# A nanobody on the helical face of a DUF559 domain

The nanobody covered a pair of helices and the neighbouring loops on a DUF559 domain-containing protein from Enterovirga sp. DB1703. This surface mixed exposed hydrophobic side chains with charged ones. All structures and outcomes here came from a structural model, so they are plausible predictions that no experiment has checked.

Target: MTRHEVKVWNWIREVLVPLGFHFRRQVPIGRYVVDFACLKQRLIVELDGEQHGRDPAIEAADRERDRLLSREGYQVLRFTNQDVDRRKIVVLDTILAALRGEWSARNPASPDVRSPYNRAN

Starting nanobody: QVQLQESGGGLVQPGGSLRLSCIASGRSVSDYAMGWFRQVPGKERTFVSGIFWRNGRSYYVNSVKGRFTISRDRAKNTVYLQMNSLKPEDTAVYYCAAEDPNSDNNYWGQGTQVTVSS

Modelled complex:
């Protein structure tokens, strides 16, 4: 596991597992191996490398992977290494909101969901 | 452009209580995630508790659950950490943090010392 994957795993164990959410690491789902999964809630958490968001081909592959995982009933959350390094509270809140069924109303790709996270001050 | 000022630290006996305050100023933090971290000299800062300003959802590390309570007062732009049943291992400098979910901007206060000693 990468340094950032170790951090997120420790956060999951420290904060989310005591709330009753059981995560697995490096989980095979279909033809993919995902970084973290909460199988009961059908939630996947992925960490992106530094080139994500700057390479259209990588972004297209991520969208295809997410589409295929969604057909298997999974919701996919993606965070950058910078998110992990600088925004622990936001990452934890986003994961927990998704685990509790609140994430679809707060999906970063939707204006309604992004409003709490993307509003100008 | 966000300024954070902690207060409420001090010296307390084991089993005692303290309430830390963190006042935010400079710009609105209505969409921010707020929290407390602590640091013992020679070690890195570690997460203690967090709260999302808009909805009040709170998060705790396991070692403080049941003893610490984070809360917010939107009218005063203030986040609190109520610390009960304090232990010597809670001794640290406590830092307030604000995380902007929409940018790379993090903000930190100057820290307030909490010392739990007989």
């Amino acid at each position: 596991m990468t340094r950032h994957e170790v951090k997120v795993w420790n956060w999951i164990r420290e904060v989310l597992v005591p709330l009753g959410f059981h995560f697995r690491r490096q989980v095979p789902i279909g033809r993919y191996v995902v970084d973290f999964a909460c199988l009961k809630q059908r939630l996947i958490v992925e960490l992106d490398g530094e080139q994500h968001g700057r390479d259209p081909a990588i972004e297209a592959a991520d969208r295809e992977r997410d589409r295929l995982l969604s057909r298997e009933g999974y919701q996919v959350l993606r965070f950058t290494n910078q998110d992990v390094d600088r925004r622990k509270i936001v990452v934890l809140d986003t994961i927990l909101a998704a685990l509790r069924g609140e994430w679809s109303a707060r999906n970063p790709a939707s204006p309604d969901v992004r409003s709490p996270y993307n509003r100008a001050n | 452009q966000v300024q954070l000022q902690e207060s409420g630290g001090g010296l307390v006996q084991p089993g005692g209580s303290l309430r830390l305050s963190c006042i935010a100023s400079g710009r609105s933090v209505s969409d921010y995630a707020m929290g407390w971290f602590r640091q013992v000299p020679g070690k890195e800062r570690t997460f203690v508790s967090g709260i999302f300003w808009r909805n009040g959802r709170s998060y705790y590390v396991n070692s403080v659950k049941g003893r610490f309570t984070i809360s917010r007062d939107r009218a005063k732009n203030t986040v609190y950490l109520q610390m009960n049943s304090l232990k010597p291992e809670d001794t640290a400098v406590y830092y307030c943090a604000a995380e902007d979910p929409n940018s790379d901007n993090n903000y930190w206060g100057q820290g307030t010392q909490v010392t739990v000693s007989s």

Numbering runs sequentially along each chain, without an antibody scheme. Each candidate was made from the best design so far, the current lead, and compared with it. Changed residues were always the binder's, and the partners they contacted were the target's.

## CDR2 and the central helix

Changing tyrosine 59 to tryptophan and asparagine 106 to arginine reduced predicted binding. Tyr59, in CDR2, had rested against Val15, Asp93 and Leu96 and hydrogen-bonded to Asp93, while Asn106, in CDR3, had bonded to the Arg86 backbone. No reliable pose emerged, leaving extra bulk and charge repulsion as possible causes.

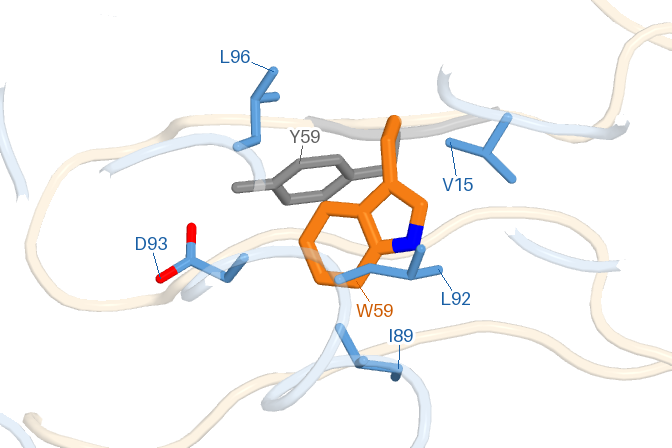
Tyrosine 59 to tryptophan, overlaid on the earlier pose near Val15, Asp93 and Leu96, with the old side chain gray, the new one orange and target residues blue. The close-ups each come from a single predicted structure, whose polar contacts are dashed; a bond that most other predictions lack is treated as absent in the text.

Phenylalanine 52 to histidine, with asparagine 105 to aspartate, gave a large predicted gain and became the current lead. His52 lay against Asp93 and Tyr117 as Phe52 had, while Asp105 grazed Arg86 where Asn105 had lacked a steady partner. Binder Ala33 gained Val90 and Tyr117, although Tyr59 lost its bond to Asp93. A polar ring near an acid and an acid near an arginine both made chemical sense, but neither was tested alone.

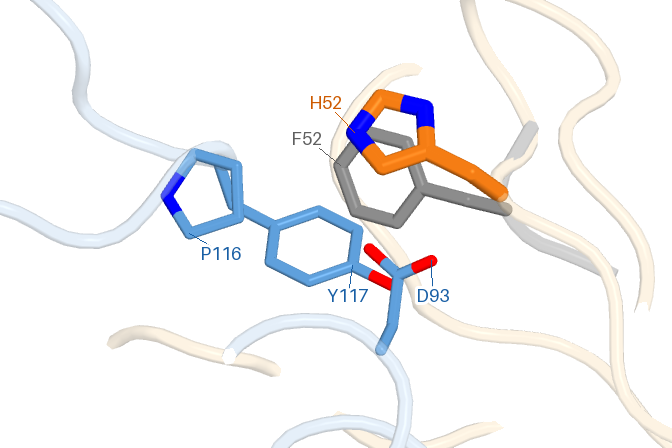
Phenylalanine 52 to histidine, beside target Asp93 and Tyr117.

Aspartate 31 to alanine, with arginine 57 to lysine, was predicted to diminish binding sharply. Asp31 had only brushed Tyr117, but Arg57 had formed salt bridges with Asp93 and Glu102. Lysine kept the charge yet perhaps could not span both acids; the candidate's placement was too uncertain to tell.

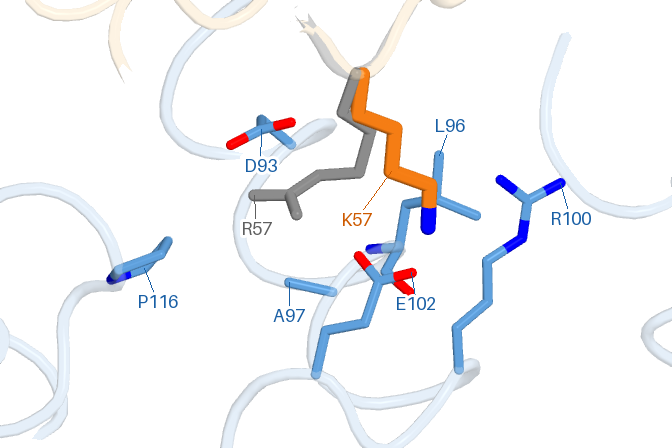
Arginine 57 to lysine, overlaid on the earlier pose near target Asp93, Leu96 and Glu102.

## The CDR loops around Val90 and Tyr117

Tyrosine 32 to histidine, in CDR1, brought a large predicted loss and no dependable pose. Tyr32 had scarcely reached Tyr117, so its contacts did not explain the result.

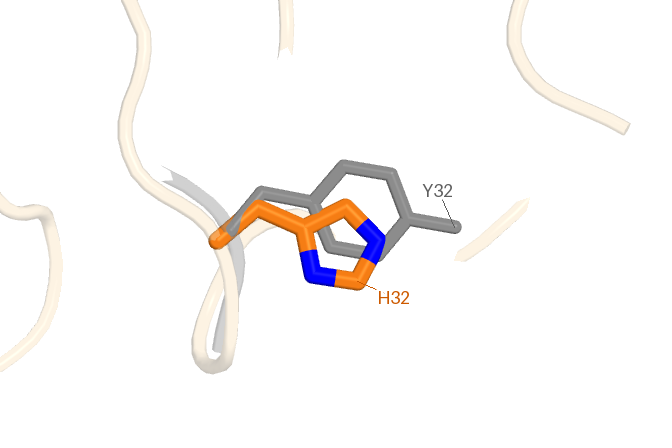
Tyrosine 32 to histidine, overlaid on the earlier pose, with no target residue close enough to draw.

With tyrosine 59 to phenylalanine and proline 101 to aspartate, the candidate was expected to be a much weaker binder, and it had no settled position. Phenylalanine lacked the hydroxyl with which Tyr59 now bonded to the Ile89 backbone. Aspartate put a charge where Pro101 had met Val90 and Tyr117, which may have been costly.

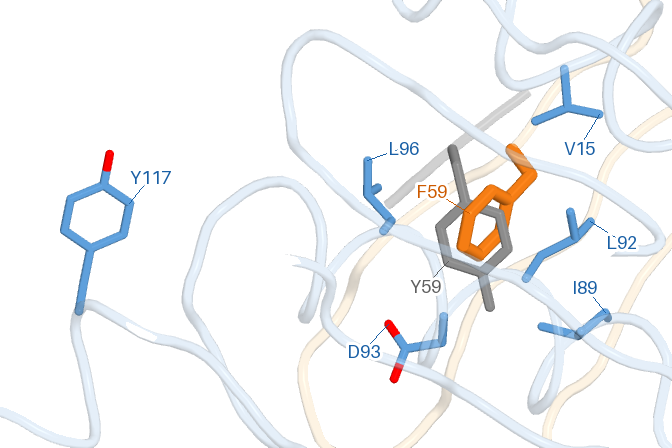
Tyrosine 59 to phenylalanine, among target Val15, Ile89, Leu92, Asp93 and Leu96.

Proline 101 to threonine and serine 103 to aspartate greatly reduced predicted binding. Thr101 only skimmed Arg87, Val90 and Ser115, losing proline's packing and its backbone bond to Arg87. Asp103 gained a backbone bond to Arg87 and binder Asp104 a salt bridge to it, but these apparently could not offset the losses, which included binder Lys65's bond to the Pro18 backbone.

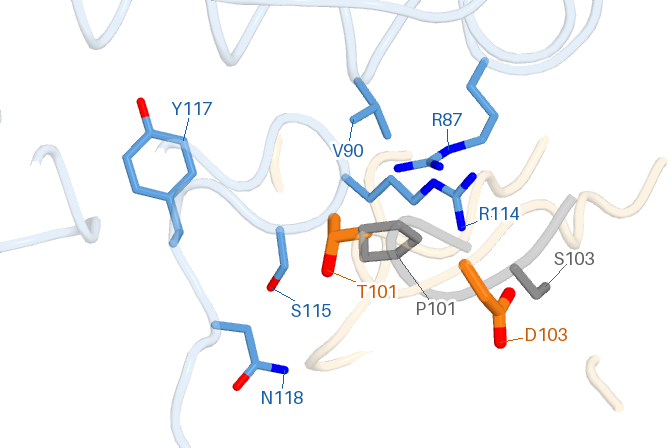
Proline 101 to threonine and serine 103 to aspartate, near target Arg87, Val90 and Tyr117.

Tyrosine 59 to aspartate, paired with asparagine 102 to lysine, was far inferior by the score. Tyr59 had covered a mostly hydrophobic patch, and Asn102 had hydrogen-bonded to Asn118. The model found no convincing pose, but an acid among nonpolar residues and beside Asp93 seemed a poor match.

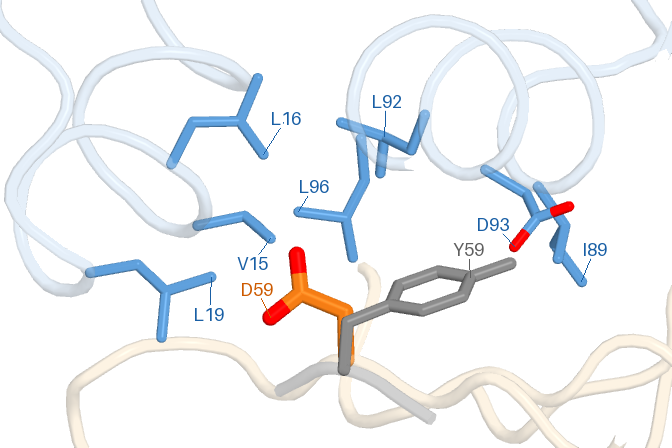
Tyrosine 59 to aspartate, overlaid on the earlier pose near target Val15, Leu92, Asp93 and Leu96.

A large predicted loss followed alanine 97 to aspartate, at the base of CDR3. Binder Ala97 had lightly touched Ile89, and a charge there may have been hard to bury. The binder's placement became uncertain.

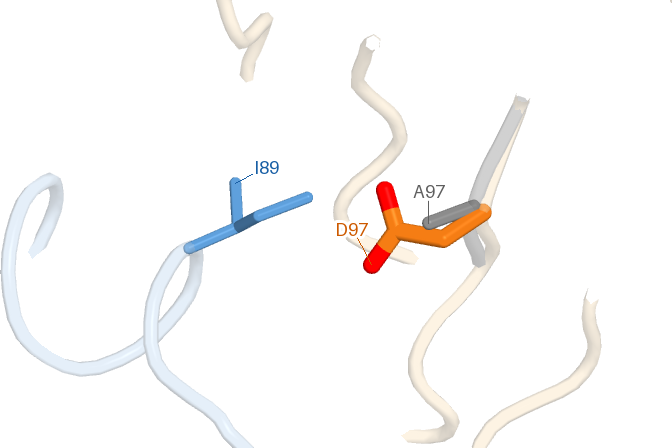
Alanine 97 to aspartate, overlaid on the earlier pose beside target Ile89.

Arginine 57 to alanine, with tyrosine 59 to phenylalanine, was predicted to weaken binding severely. Phe59 preserved tyrosine's packing but not its hydrogen bond. Ala57 made no lasting contact, giving up the salt bridges and the packing on target Leu96 and Ala97. That was probably the greater cost, although the changes were not separated.

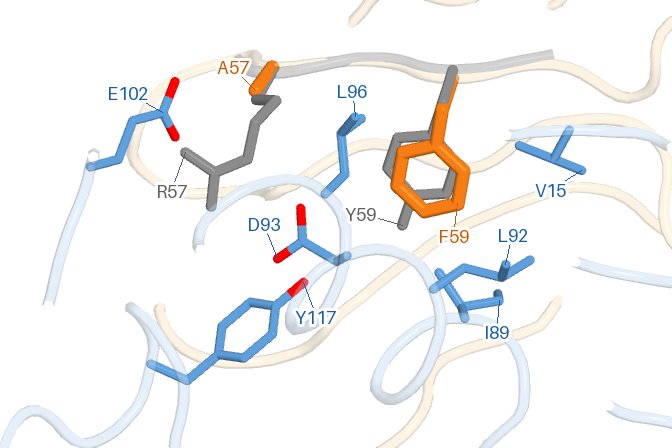
Arginine 57 to alanine and tyrosine 59 to phenylalanine, near target Asp93, Leu96 and Glu102.

## Around Ile89 at the start of the helix

Predicted binding fell steeply with glutamate 99 to tyrosine, and no credible pose remained. Glu99, in CDR3, had hydrogen-bonded to the backbone of Lys88, Ile89 and Val90. A carboxylate suits the free amide groups at the start of a helix, and tyrosine presumably could not cap them in the same way.

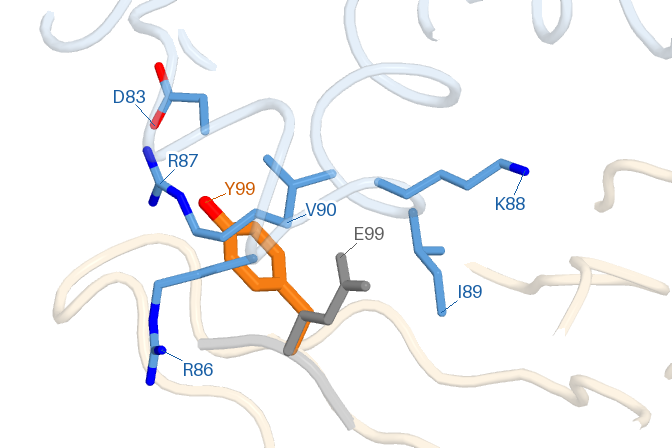
Glutamate 99 to tyrosine, overlaid on the earlier pose near target Lys88, Ile89 and Val90.

Glycine 35 to leucine, in CDR1, was expected to make a far weaker binder. Gly35 had been just within reach of Ile89. The pose was unresolved, but a side chain may have filled space that Ile89 needed.

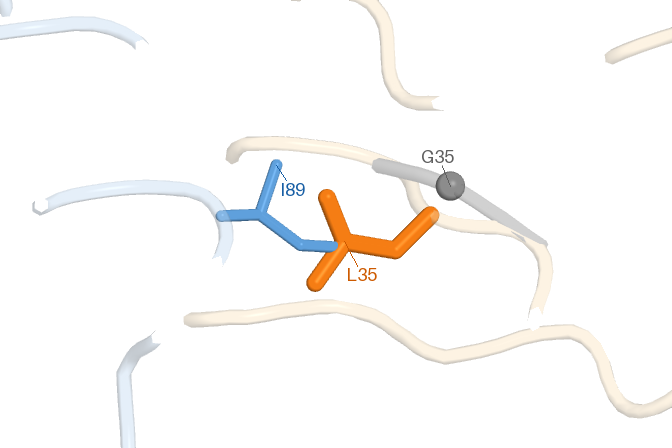
Glycine 35 to leucine, overlaid on the earlier pose beside target Ile89.

Histidine 52 to tyrosine and glutamate 99 to phenylalanine together produced a large predicted loss, without a trustworthy pose. His52 had lain against Asp93 and Tyr117. Phenylalanine could not reproduce Glu99's hydrogen bonds, which plausibly contributed.

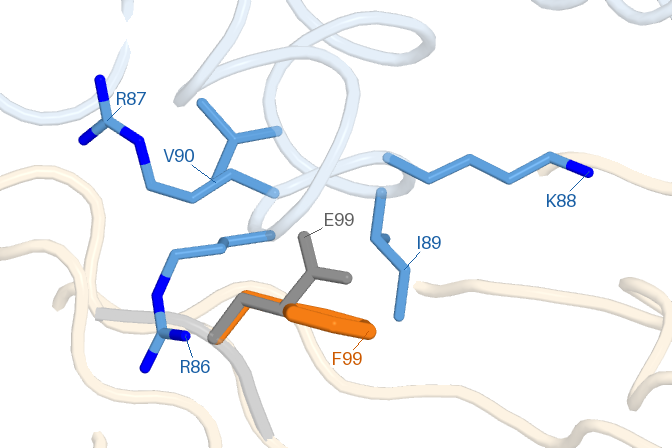
Glutamate 99 to phenylalanine, overlaid on the earlier pose near target Lys88, Ile89 and Val90.

Glycine 35 to serine, with serine 103 to asparagine, was much inferior by the score and could not be placed reliably. The old residues had made only glancing contact with Ile89 and Arg87, respectively. Even a small side chain at position 35 may have crowded Ile89.

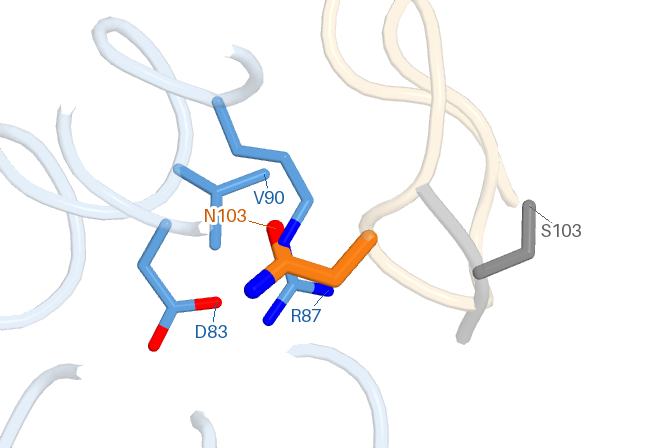
Serine 103 to asparagine, overlaid on the earlier pose near target Asp83, Arg87 and Val90.

Alanine 33 to serine and proline 101 to valine strongly diminished predicted binding. Ala33 had nestled against Ile89, Val90 and Tyr117, and Pro101 against Val90 and Tyr117. With no firm pose to inspect, either a hydroxyl on this nonpolar surface or a reshaped CDR3 could have been responsible.

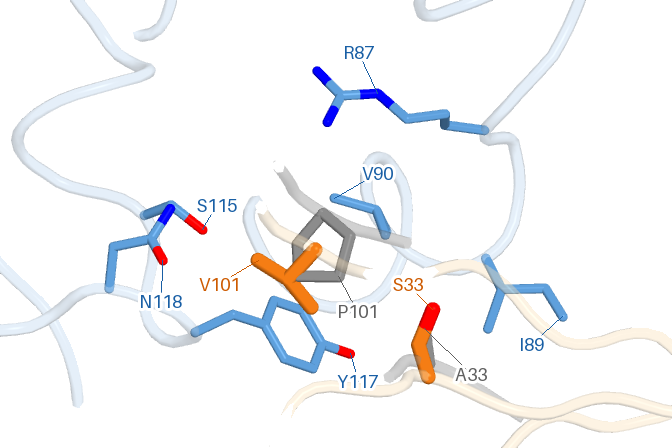
Alanine 33 to serine and proline 101 to valine, overlaid on the earlier pose near target Ile89, Val90 and Tyr117.

## CDR3 along Arg87 and CDR2 over Leu96

Proline 101 to isoleucine, with aspartate 104 to proline, improved predicted binding, and both were carried forward. Ile101 kept the backbone bond to Arg87 and leaned on Arg114 instead of Val90 and Tyr117. Pro104 kept the backbone bond to Arg86, packed against Gln82 and removed an acid that had sat near Asp83. Less repulsion and a stiffer loop may have helped, though the credit could not be divided.

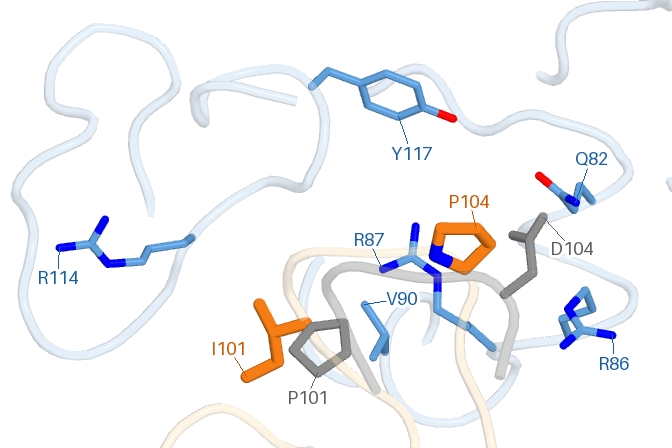
Proline 101 to isoleucine and aspartate 104 to proline, near target Gln82, Arg86, Arg87 and Arg114.

Tyrosine 59 to leucine gave a predicted gain on its own and joined the current lead. In the preceding lead, Tyr59 had touched Ile89, Asp93 and Leu96 and bonded to the Ile89 backbone. Leucine gave up Ile89 but reached Val15 and Leu92, suggesting that a snug aliphatic fit mattered more than the hydrogen bond.

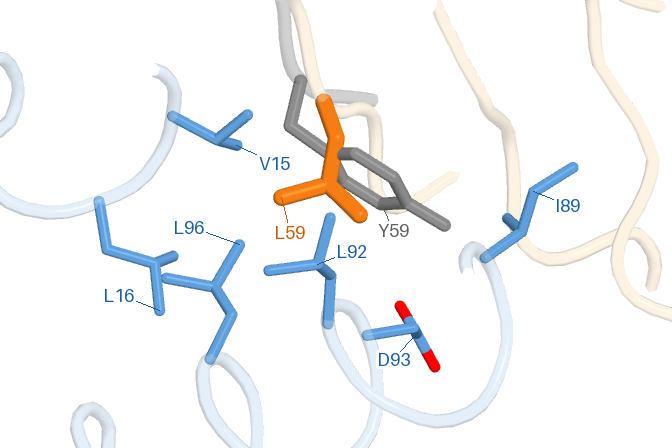
Tyrosine 59 to leucine, among target Val15, Leu92, Asp93 and Leu96.

Glycine 35 to threonine and asparagine 102 to aspartate led to a large predicted loss and an uncertain pose. Gly35 had bordered Ile89, and Asn102 had brushed Arg87, Pro111 and Asp112. Crowding at Ile89 or repulsion from Asp112 could each have contributed.

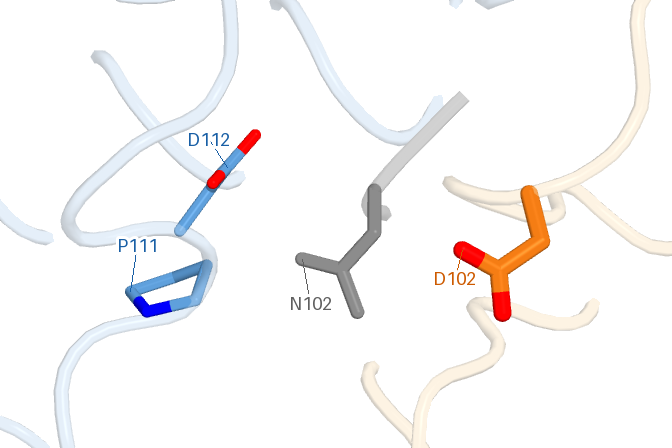
Asparagine 102 to aspartate, overlaid on the earlier pose near target Pro111 and Asp112.

Leucine 59 to methionine, with serine 103 to asparagine, left predicted binding essentially unchanged and was not adopted. Met59 covered the same patch as leucine, and Asn103 retained the backbone bond to Arg87. This tolerance suggested that Ser35, rather than Asn103, had caused their earlier joint loss.

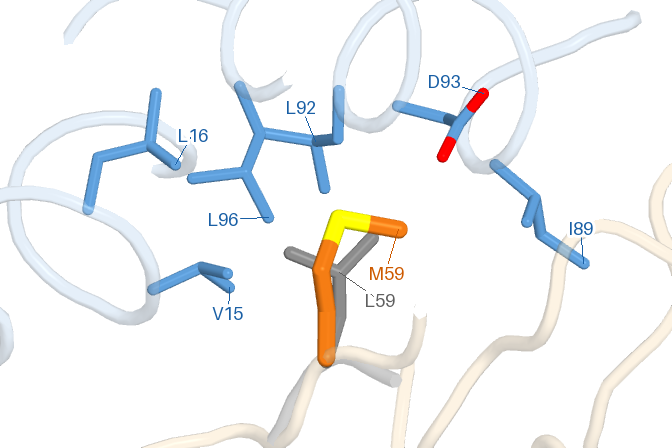
Leucine 59 to methionine, among target Val15, Leu92, Asp93 and Leu96.

Isoleucine 101 to leucine and asparagine 106 to threonine scored about level with the current lead, which stayed in place. Leu101 kept the Arg87 bond and the Pro111 contact that Ile101 had by then acquired, and added Val90. Thr106 still bonded to the Arg86 backbone but lost asparagine's bond to that side chain.

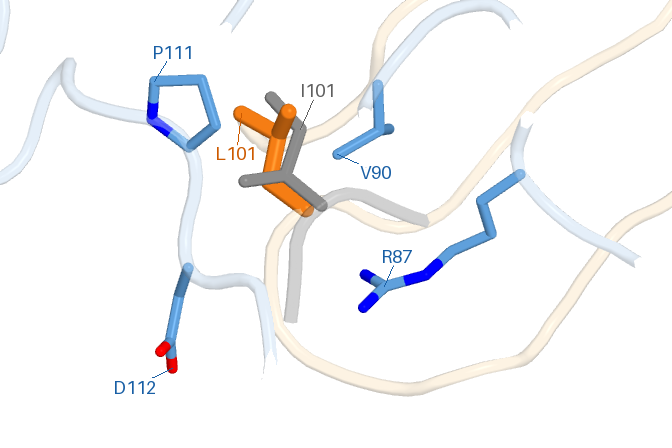
Isoleucine 101 to leucine, near target Arg87, Val90 and Pro111.

## What the target surface favored

The best design carried His52, Leu59, Ile101, Pro104 and Asp105. It had a confidently modelled interface and was expected to bind far more strongly than the start.

Final nanobody: QVQLQESGGGLVQPGGSLRLSCIASGRSVSDYAMGWFRQVPGKERTFVSGIHWRNGRSLYVNSVKGRFTISRDRAKNTVYLQMNSLKPEDTAVYYCAAEDINSPDNYWGQGTQVTVSS

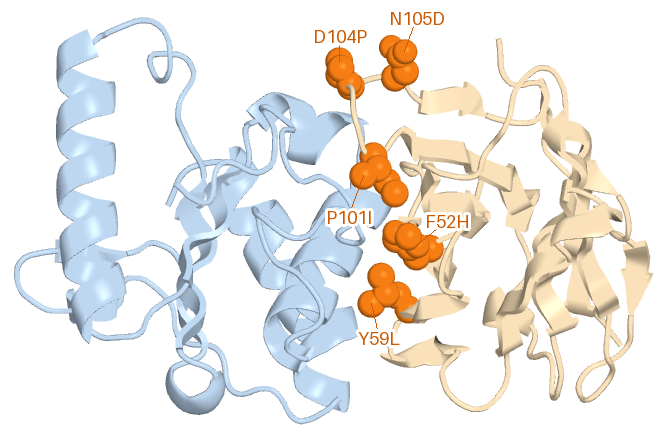
The final complex, with the target pale blue, the binder pale orange and side chains that differ from the start as orange spheres.

The predictions favored a nonpolar cradle for target Ile89, formed by binder Ala33, Phe37 and Phe47, with Gly35 leaving room. They favored binder Glu99 capping the helix, Arg57 bridging target Asp93 and Glu102, and leucine or methionine at position 59 over target Val15, Leu92 and Leu96. Along target Arg86 and Arg87, CDR3 relied largely on backbone hydrogen bonds, with isoleucine or leucine suiting position 101. His52 with Asp105, and Pro104 with Ile101, were supported only as pairs.

The predictions argued against any tested side chain at binder position 35, an aromatic at 99, an acid at 97 and histidine at 32. Candidates that replaced Arg57 or put polar residues at 33 or 101 also fared poorly, though always alongside another change.